The target is the HTH-type transcriptional repressor NsrR from Deinococcus, shown here as a chain that may be only one domain of the protein; NsrR proteins are known as bacterial regulators that respond to nitric oxide. The binder is a nanobody of 116 residues. Both are numbered sequentially along the chains below, so the nanobody numbers do not follow an antibody scheme.

Target sequence: MQVTRFTDLSLRLLMHLMQTPDHSRATVQEVADRFNVPYNHLNKVAHALSKMGIIQGSKGKNGGIRLVKAPSEVRLGDLVRLTEPQADIIDCNIGPCPLRGNCKLKCVLVDAREAFYAKLNEYTLADVAATPFIQLEAQ

Starting nanobody: EVQLQASGGGLVQAGGSLRLSCAASRSIFGTIAMGWYRQAPGKQRELVASIGWTGTTEYPDSVKGRFAISRDNAENTVYLQMNSLKPEDTAVYYCNTEYPYEGDFWGQGTQVTVSS

The starting design sat across a mixed patch of the target: nonpolar side chains such as Met52, Ile54, Leu79 and Leu82, with charged Lys51, Asp78 and Arg81 among them. In CDR1, the binder's Phe29 lay against Asp78, Ile32 against Ala48, Lys51 and Met52, and Ala33 against Lys51. In CDR2, Trp53 covered Met52, Ile54, Asp78 and Leu82, and its backbone hydrogen-bonded with that of Met52. Its neighbor Thr54 made another backbone pairing with Met52, used its side chain to hydrogen-bond to the backbone of Met52 and Gly53, and rested on Gly53 and Lys69. In CDR3, Glu98 formed a salt bridge with the target's Lys51, while Tyr101 hydrogen-bonded to Thr4 and to the backbone of Thr83 and sat against Thr4, Glu84 and Pro85.

Everything reported here, poses and binding outcomes alike, was computed by structure prediction; nothing was measured at the bench.

## Variant 1: position 31

The mutation was aspartate in place of Thr31, in CDR1 of the starting design. Thr31 had only grazed the target's Leu82, at the edge of the interface.

Predicted affinity was far lower, and the starting design remained the running best. The model gave no trustworthy placement for Asp31, so its new contacts cannot be described. A likely reason is that a full negative charge was a poor neighbor for nonpolar Leu82.

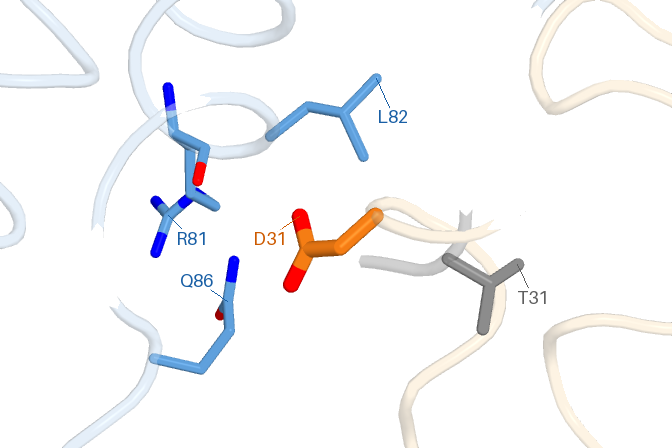
Aspartate (orange) in place of Thr31 (gray), laid onto the starting design's pose, with the target's Arg81, Leu82 and Gln86 in blue. Each close-up shows one of several predicted models, with close polar atoms joined by dashes; the text counts only contacts that most of the models share.

## Variant 2: position 98

Here asparagine took the place of Glu98 in CDR3. The glutamate had lain along the target's Lys51 and held it in a salt bridge.

The variant was less likely to bind, by the model, and was set aside. Asn98 made no lasting contact with the target. Asparagine is both uncharged and shorter than glutamate, which probably explains why Lys51 lost its partner.

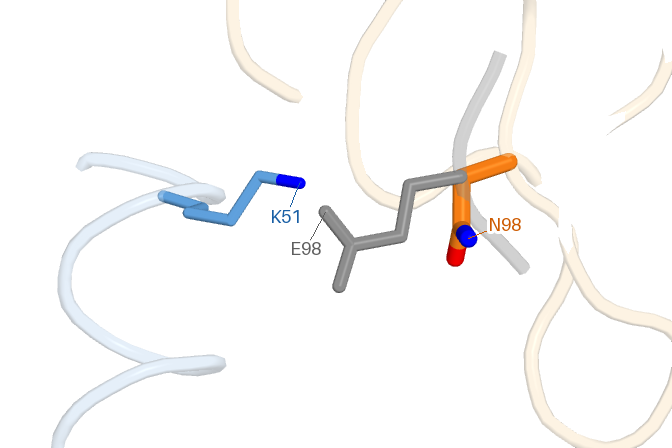
Asparagine in place of Glu98, with the target's Lys51.

## Variant 3: positions 32 and 53

Two mutations came together: tryptophan in place of Ile32 in CDR1, and lysine in place of Trp53 in CDR2. Ile32 had sat against Ala48, Lys51 and Met52. Trp53 had spread over Met52, Ile54, Asp78 and Leu82, with its backbone paired to that of Met52.

Far lower predicted affinity followed, and the starting design stayed in place. Neither new side chain was positioned with confidence. The pair cannot be separated, but one plausible cost was putting a charged, flexible lysine where a broad aromatic ring had covered mostly nonpolar side chains.

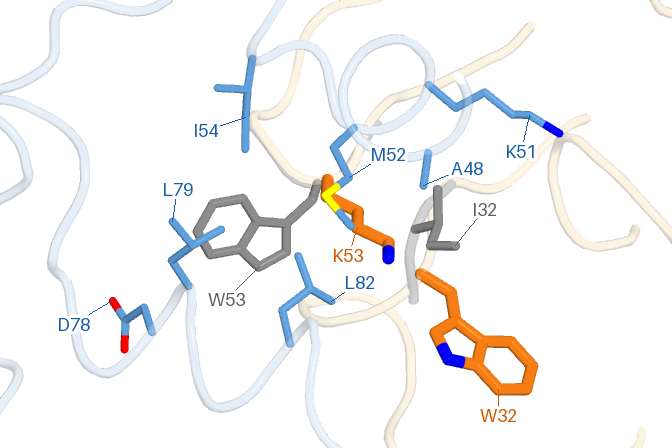
Lysine in place of Trp53 and tryptophan in place of Ile32, laid onto the earlier design's pose, with the target's Ala48, Lys51, Met52, Ile54, Asp78, Leu79 and Leu82.

## Variant 4: positions 52 and 54

This variant carried leucine in place of Gly52 and tyrosine in place of Thr54, both in CDR2. Gly52 had brushed Lys51 and Met52. Thr54 had been busier, with its backbone pairing to Met52, its side-chain hydrogen bonds to the backbone of Met52 and Gly53, and its contact with Gly53 and Lys69.

By the model, it was much less likely to bind than the running best, which did not change. The prediction settled on no reliable position for either residue. Both mutations added considerable bulk close to the target's backbone, so crowding is a reasonable inference, though which residue mattered more is unknown.

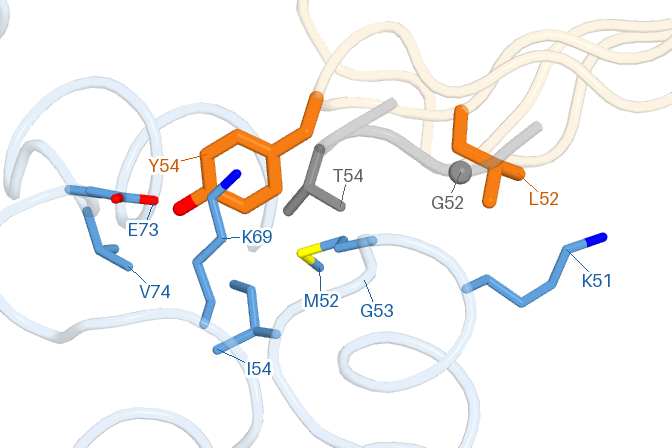
Tyrosine in place of Thr54 and leucine in place of Gly52, with target residues including Lys51, Met52, Gly53, Ile54 and Lys69.

## Variant 5: positions 29 and 53

Glutamate replaced Phe29 in CDR1, and alanine replaced Trp53 in CDR2. Phe29 had rested on the target's Asp78. Trp53 still had the broad contacts and the backbone pairing already described.

Predicted affinity was lower, so this variant was not carried forward. The new residues could not be placed with confidence. Alanine is far too small to cover what tryptophan covered, which may account for part of the loss, but the mutation at 29 came with it and the two effects cannot be told apart.

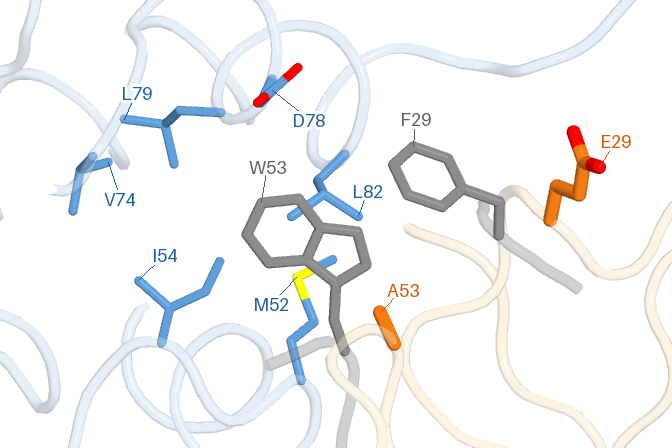
Alanine in place of Trp53 and glutamate in place of Phe29, with the target's Met52, Ile54, Val74, Asp78, Leu79 and Leu82.

## Variant 6: position 29

Serine was placed at position 29 of the starting design, again removing the Phe29 that lay against Asp78, this time with no other mutation.

The model put predicted affinity higher, and this variant became the running best. Its contacts do not show why: Ser29 touched nothing on the target steadily, and Ala33 also lost its contact with Lys51. Perhaps a large nonpolar ring beside a charged aspartate had been contributing little, and a small polar residue suited that spot better.

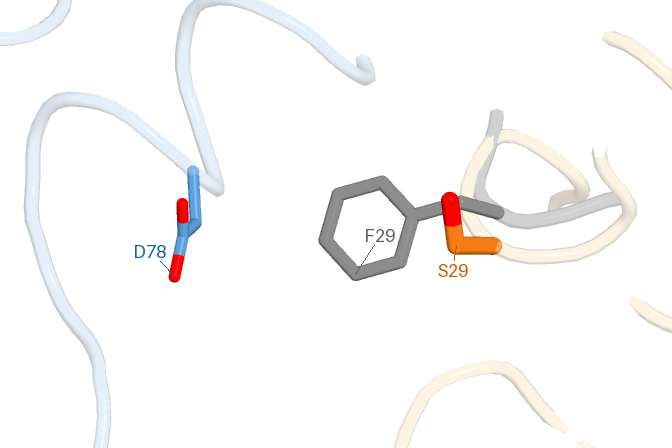
Serine in place of Phe29, with the target's Asp78.

## Variant 7: positions 30 and 54

Building on Ser29, this variant put leucine in place of Gly30 in CDR1 and valine in place of Thr54 in CDR2. Gly30 had offered only a hydrogen bond from its backbone to the target's Gln86. Thr54 had its backbone pairing with Met52, its side-chain hydrogen bonds to the backbone of Met52 and Gly53, and contact with Gly53, Ile54 and Lys69.

This variant was more likely to bind, by the model, and replaced the running best. Leu30 kept the backbone hydrogen bond to Gln86 and now covered Arg81, Leu82 and Gln86. Val54 kept its backbone pairing and its contact with Gly53 and Lys69, but gave up the side-chain hydrogen bonds. Ala33 regained Lys51. The added nonpolar surface at position 30 is a likely help, although the pair was tested only as a pair.

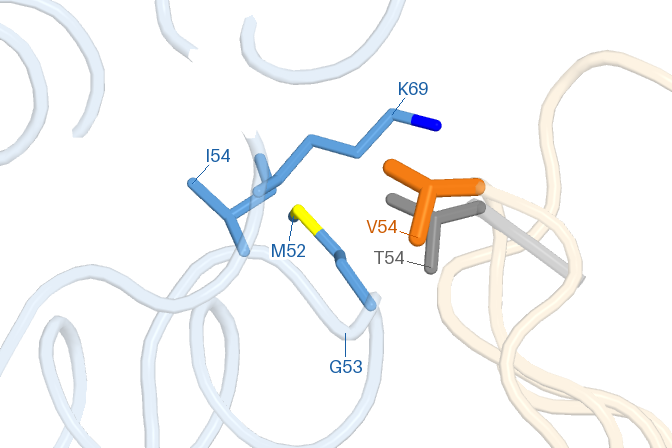
Valine in place of Thr54, with the target's Met52, Gly53, Ile54 and Lys69.

## Variant 8: position 101

Leucine replaced Tyr101 in CDR3. The tyrosine had hydrogen-bonded to Thr4 and to the backbone of Thr83, and had lain against Thr83, Glu84 and Pro85.

Predicted affinity was essentially unchanged, and the running best was kept. Leu101 lost both hydrogen bonds but reached Phe6 while holding on to Glu84 and Pro85. Elsewhere, the binder's Arg26 gained a hydrogen bond to Gln86, and Ala33 let go of Lys51. New nonpolar contact with Phe6 may have offset the lost polar ones.

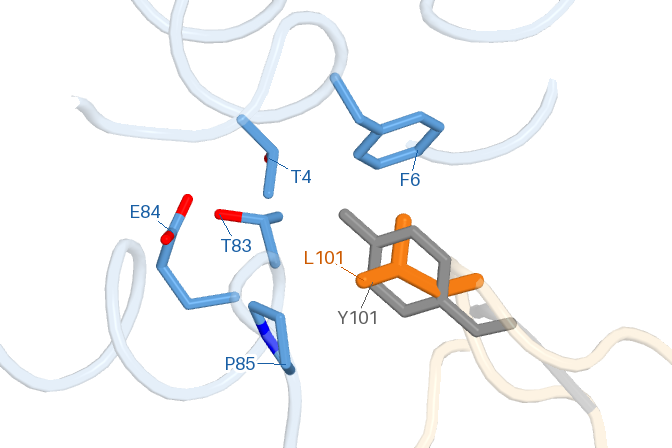
Leucine in place of Tyr101, with the target's Thr4, Phe6, Thr83, Glu84 and Pro85.

## Variant 9: position 31

Serine took the place of Thr31, which still did no more than skim Leu82.

The model saw no real difference in binding, and the running best stood. Ser31 skimmed Leu82 just as threonine had. Around it, Ile32 picked up contact with Leu82 while Leu30 lost its own. Serine and threonine are both small, uncharged and polar, so an even result is unsurprising.

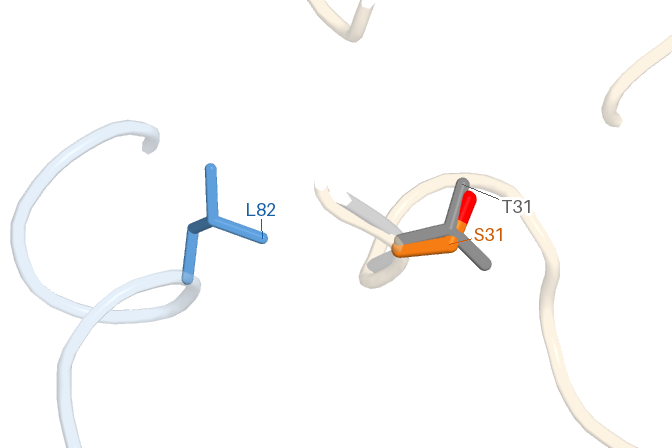
Serine in place of Thr31, with the target's Leu82.

## Variant 10: positions 52 and 100

Serine replaced Gly52 in CDR2, and leucine replaced Pro100 in CDR3. Gly52 had merely brushed Lys51 and Met52, while Pro100 had sat against Leu82.

Predicted affinity was higher, and this variant became the running best. The side chain of Ser52 hydrogen-bonded to the backbone of Met52 and lay against that residue. Leu100 moved onto Phe6 and Thr83. Ile32 gained Leu82 but lost Ala48, Ala33 lost Lys51, and Tyr101 lost its hydrogen bond to Thr4. The new polar contact at 52 and nonpolar contact at 100 could each have helped; their shares remain unknown.

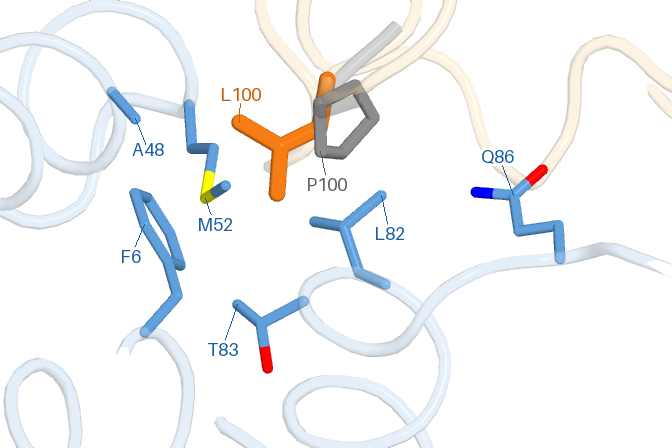
Leucine in place of Pro100, with target residues including Phe6, Leu82 and Thr83.

## Variant 11: position 98

Glutamine was tried in place of Glu98, which still paired with Lys51 through a salt bridge and close contact.

In predicted affinity, the two were about level, so the running best was retained. Gln98 exchanged the salt bridge for a hydrogen bond to Lys51. Glutamine is about as long as glutamate and can still bond to lysine without a charge, which probably kept the cost small.

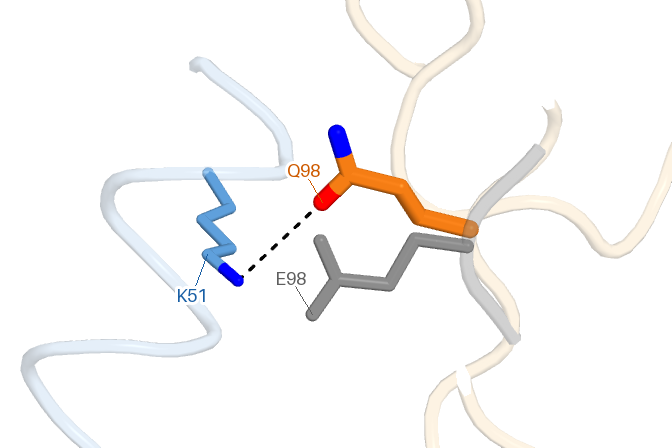
Glutamine in place of Glu98, with the target's Lys51.

## Variant 12: positions 32 and 100

Methionine replaced Ile32, and valine replaced Leu100. Ile32 had been touching Lys51, Met52 and Leu82; Leu100 had been touching Phe6 and Thr83.

No meaningful change in binding was predicted, and neither mutation was carried forward. Met32 covered Ala48, Lys51 and Met52, whereas Val100 kept only Phe6. Tyr101 recovered its hydrogen bond to Thr4. Both swaps preserved nonpolar character, which fits the flat result, though opposing effects could be hidden in the pair.

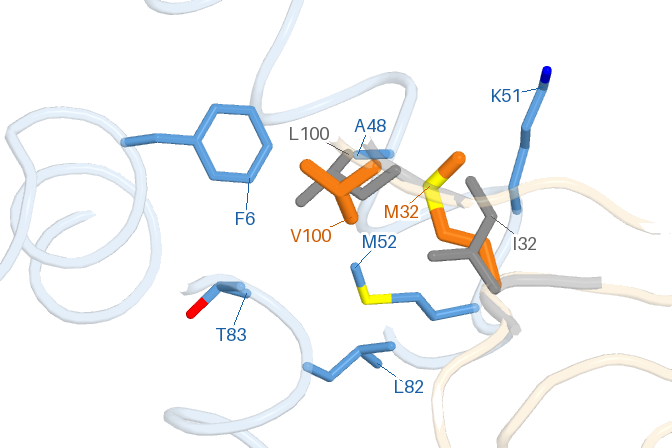
Methionine in place of Ile32 and valine in place of Leu100, with the target's Phe6, Ala48, Lys51, Met52, Leu82 and Thr83.

## Variant 13: position 98

Aspartate was placed at position 98, where Glu98 held Lys51 by charge and by contact along the side chain.

The variant was about as likely to bind as the running best, by the model, and did not displace it. Asp98 kept the salt bridge but lost the broader contact with Lys51. Retaining the negative charge seems to have made up for the shorter side chain.

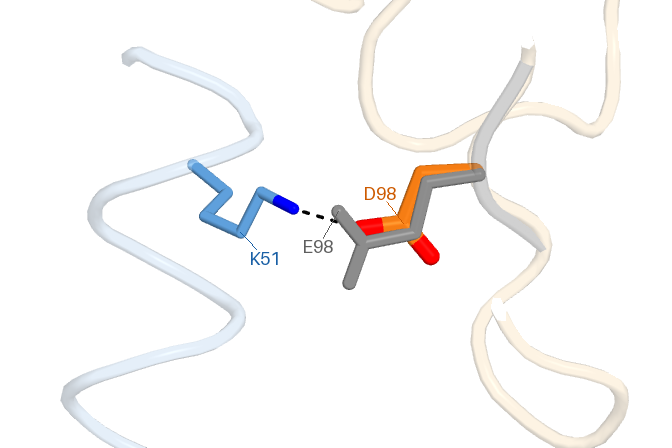
Aspartate in place of Glu98, with the target's Lys51.

## Variant 14: positions 33 and 52

Leucine replaced Ala33 in CDR1, and threonine replaced Ser52 in CDR2. Ala33 had just touched Lys51. Ser52 had hydrogen-bonded through its side chain to the backbone of Met52 and sat against that residue.

Predicted affinity held steady, and the running best was unchanged. Leu33 still just touched Lys51, so its extra size bought no visible contact. Thr52 kept the hydrogen bond and added contact with Gly53. Serine and threonine share a hydroxyl group, which likely explains why that bond survived.

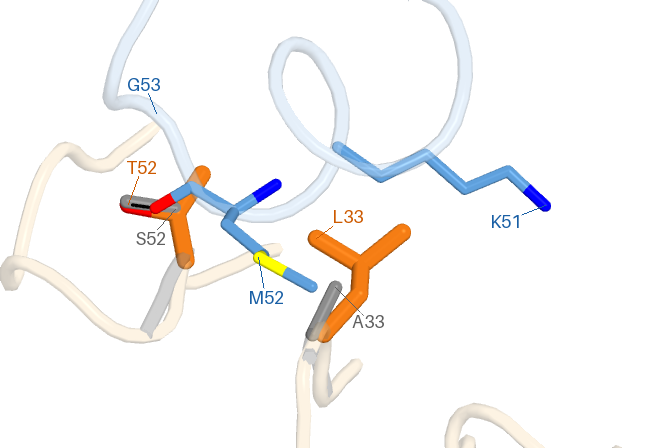
Threonine in place of Ser52 and leucine in place of Ala33, with the target's Lys51, Met52 and Gly53.

## Variant 15: positions 54 and 98

Threonine returned in place of Val54, together with aspartate in place of Glu98. Val54 had its backbone pairing with Met52 and contact with Gly53 and Lys69; Glu98 had its salt bridge and close contact with Lys51.

The model again called it even, and the running best stayed as it was. Thr54 restored the side-chain hydrogen bonds to the backbone of Met52 and Gly53, while Asp98 kept only the salt bridge. Those extra hydrogen bonds may have been roughly balanced by the cost of burying a more polar side chain.

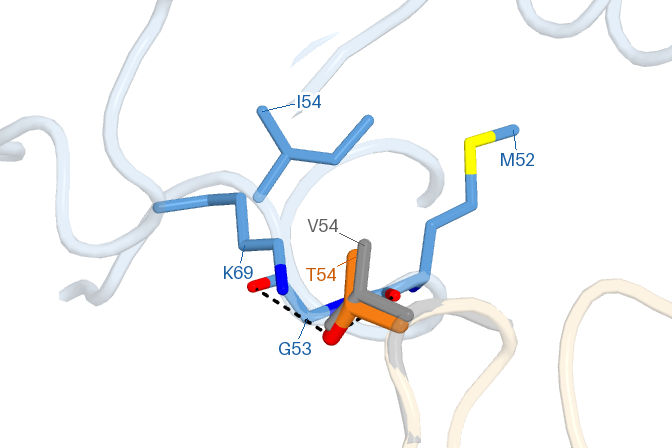
Threonine in place of Val54, with the target's Met52, Gly53, Ile54 and Lys69.

## The final design

The overall best was the variant that introduced Ser52 and Leu100, which also carried Ser29, Leu30 and Val54 from earlier rounds. Its predicted affinity was far higher than that of the starting design, and its interface was modelled with confidence.

Final nanobody: EVQLQASGGGLVQAGGSLRLSCAASRSISLTIAMGWYRQAPGKQRELVASISWVGTTEYPDSVKGRFAISRDNAENTVYLQMNSLKPEDTAVYYCNTEYLYEGDFWGQGTQVTVSS

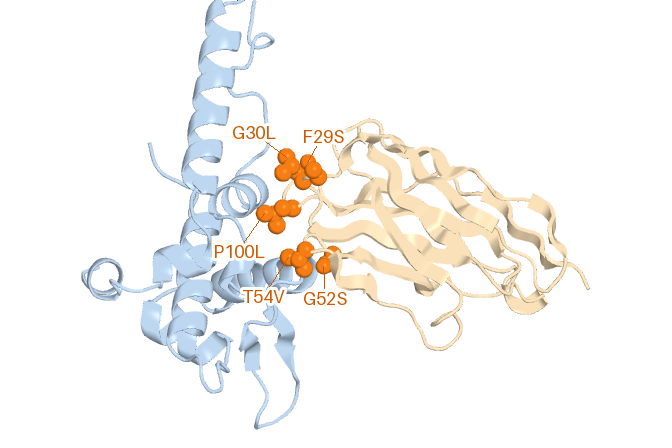
The whole final complex, with the target in pale blue, the binder in pale orange and the side chains that differ from the start as orange spheres.

## What this target wants from a binder

The predictions favor a nonpolar core with well-placed polar contacts around it. At binder position 53, they favor keeping tryptophan over Met52, Ile54, Val74, Asp78, Leu79 and Leu82. Both variants that lost it fared worse, though each carried a second mutation. Position 32 suits a medium-sized nonpolar residue: isoleucine served well, and methionine held level alongside a change at 100. Tryptophan there appeared only in a poor pair.

Around Met52 and Gly53, compact side chains look best. Serine or threonine at 52 can hydrogen-bond to the backbone of Met52, and valine or threonine at 54 keeps the backbone pairing. Leucine at 52 with tyrosine at 54 is a combination to avoid, with the blame unassigned.

Opposite Lys51, position 98 needs a partner that can reach or attract the lysine. Glutamate, aspartate and glutamine came out about even, while asparagine, tested in the starting design, was worse. At the other edge, leucine at 30 covers Arg81 and Gln86, and leucine or valine at 100 meets Phe6; both positions improved only within pairs, so their individual worth is uncertain. Position 101 accepted tyrosine or leucine.

Position 29 is predicted to do better with serine than with phenylalanine, even without a steady contact. Position 31 tolerates threonine or serine, but aspartate there is the clearest single mutation to avoid.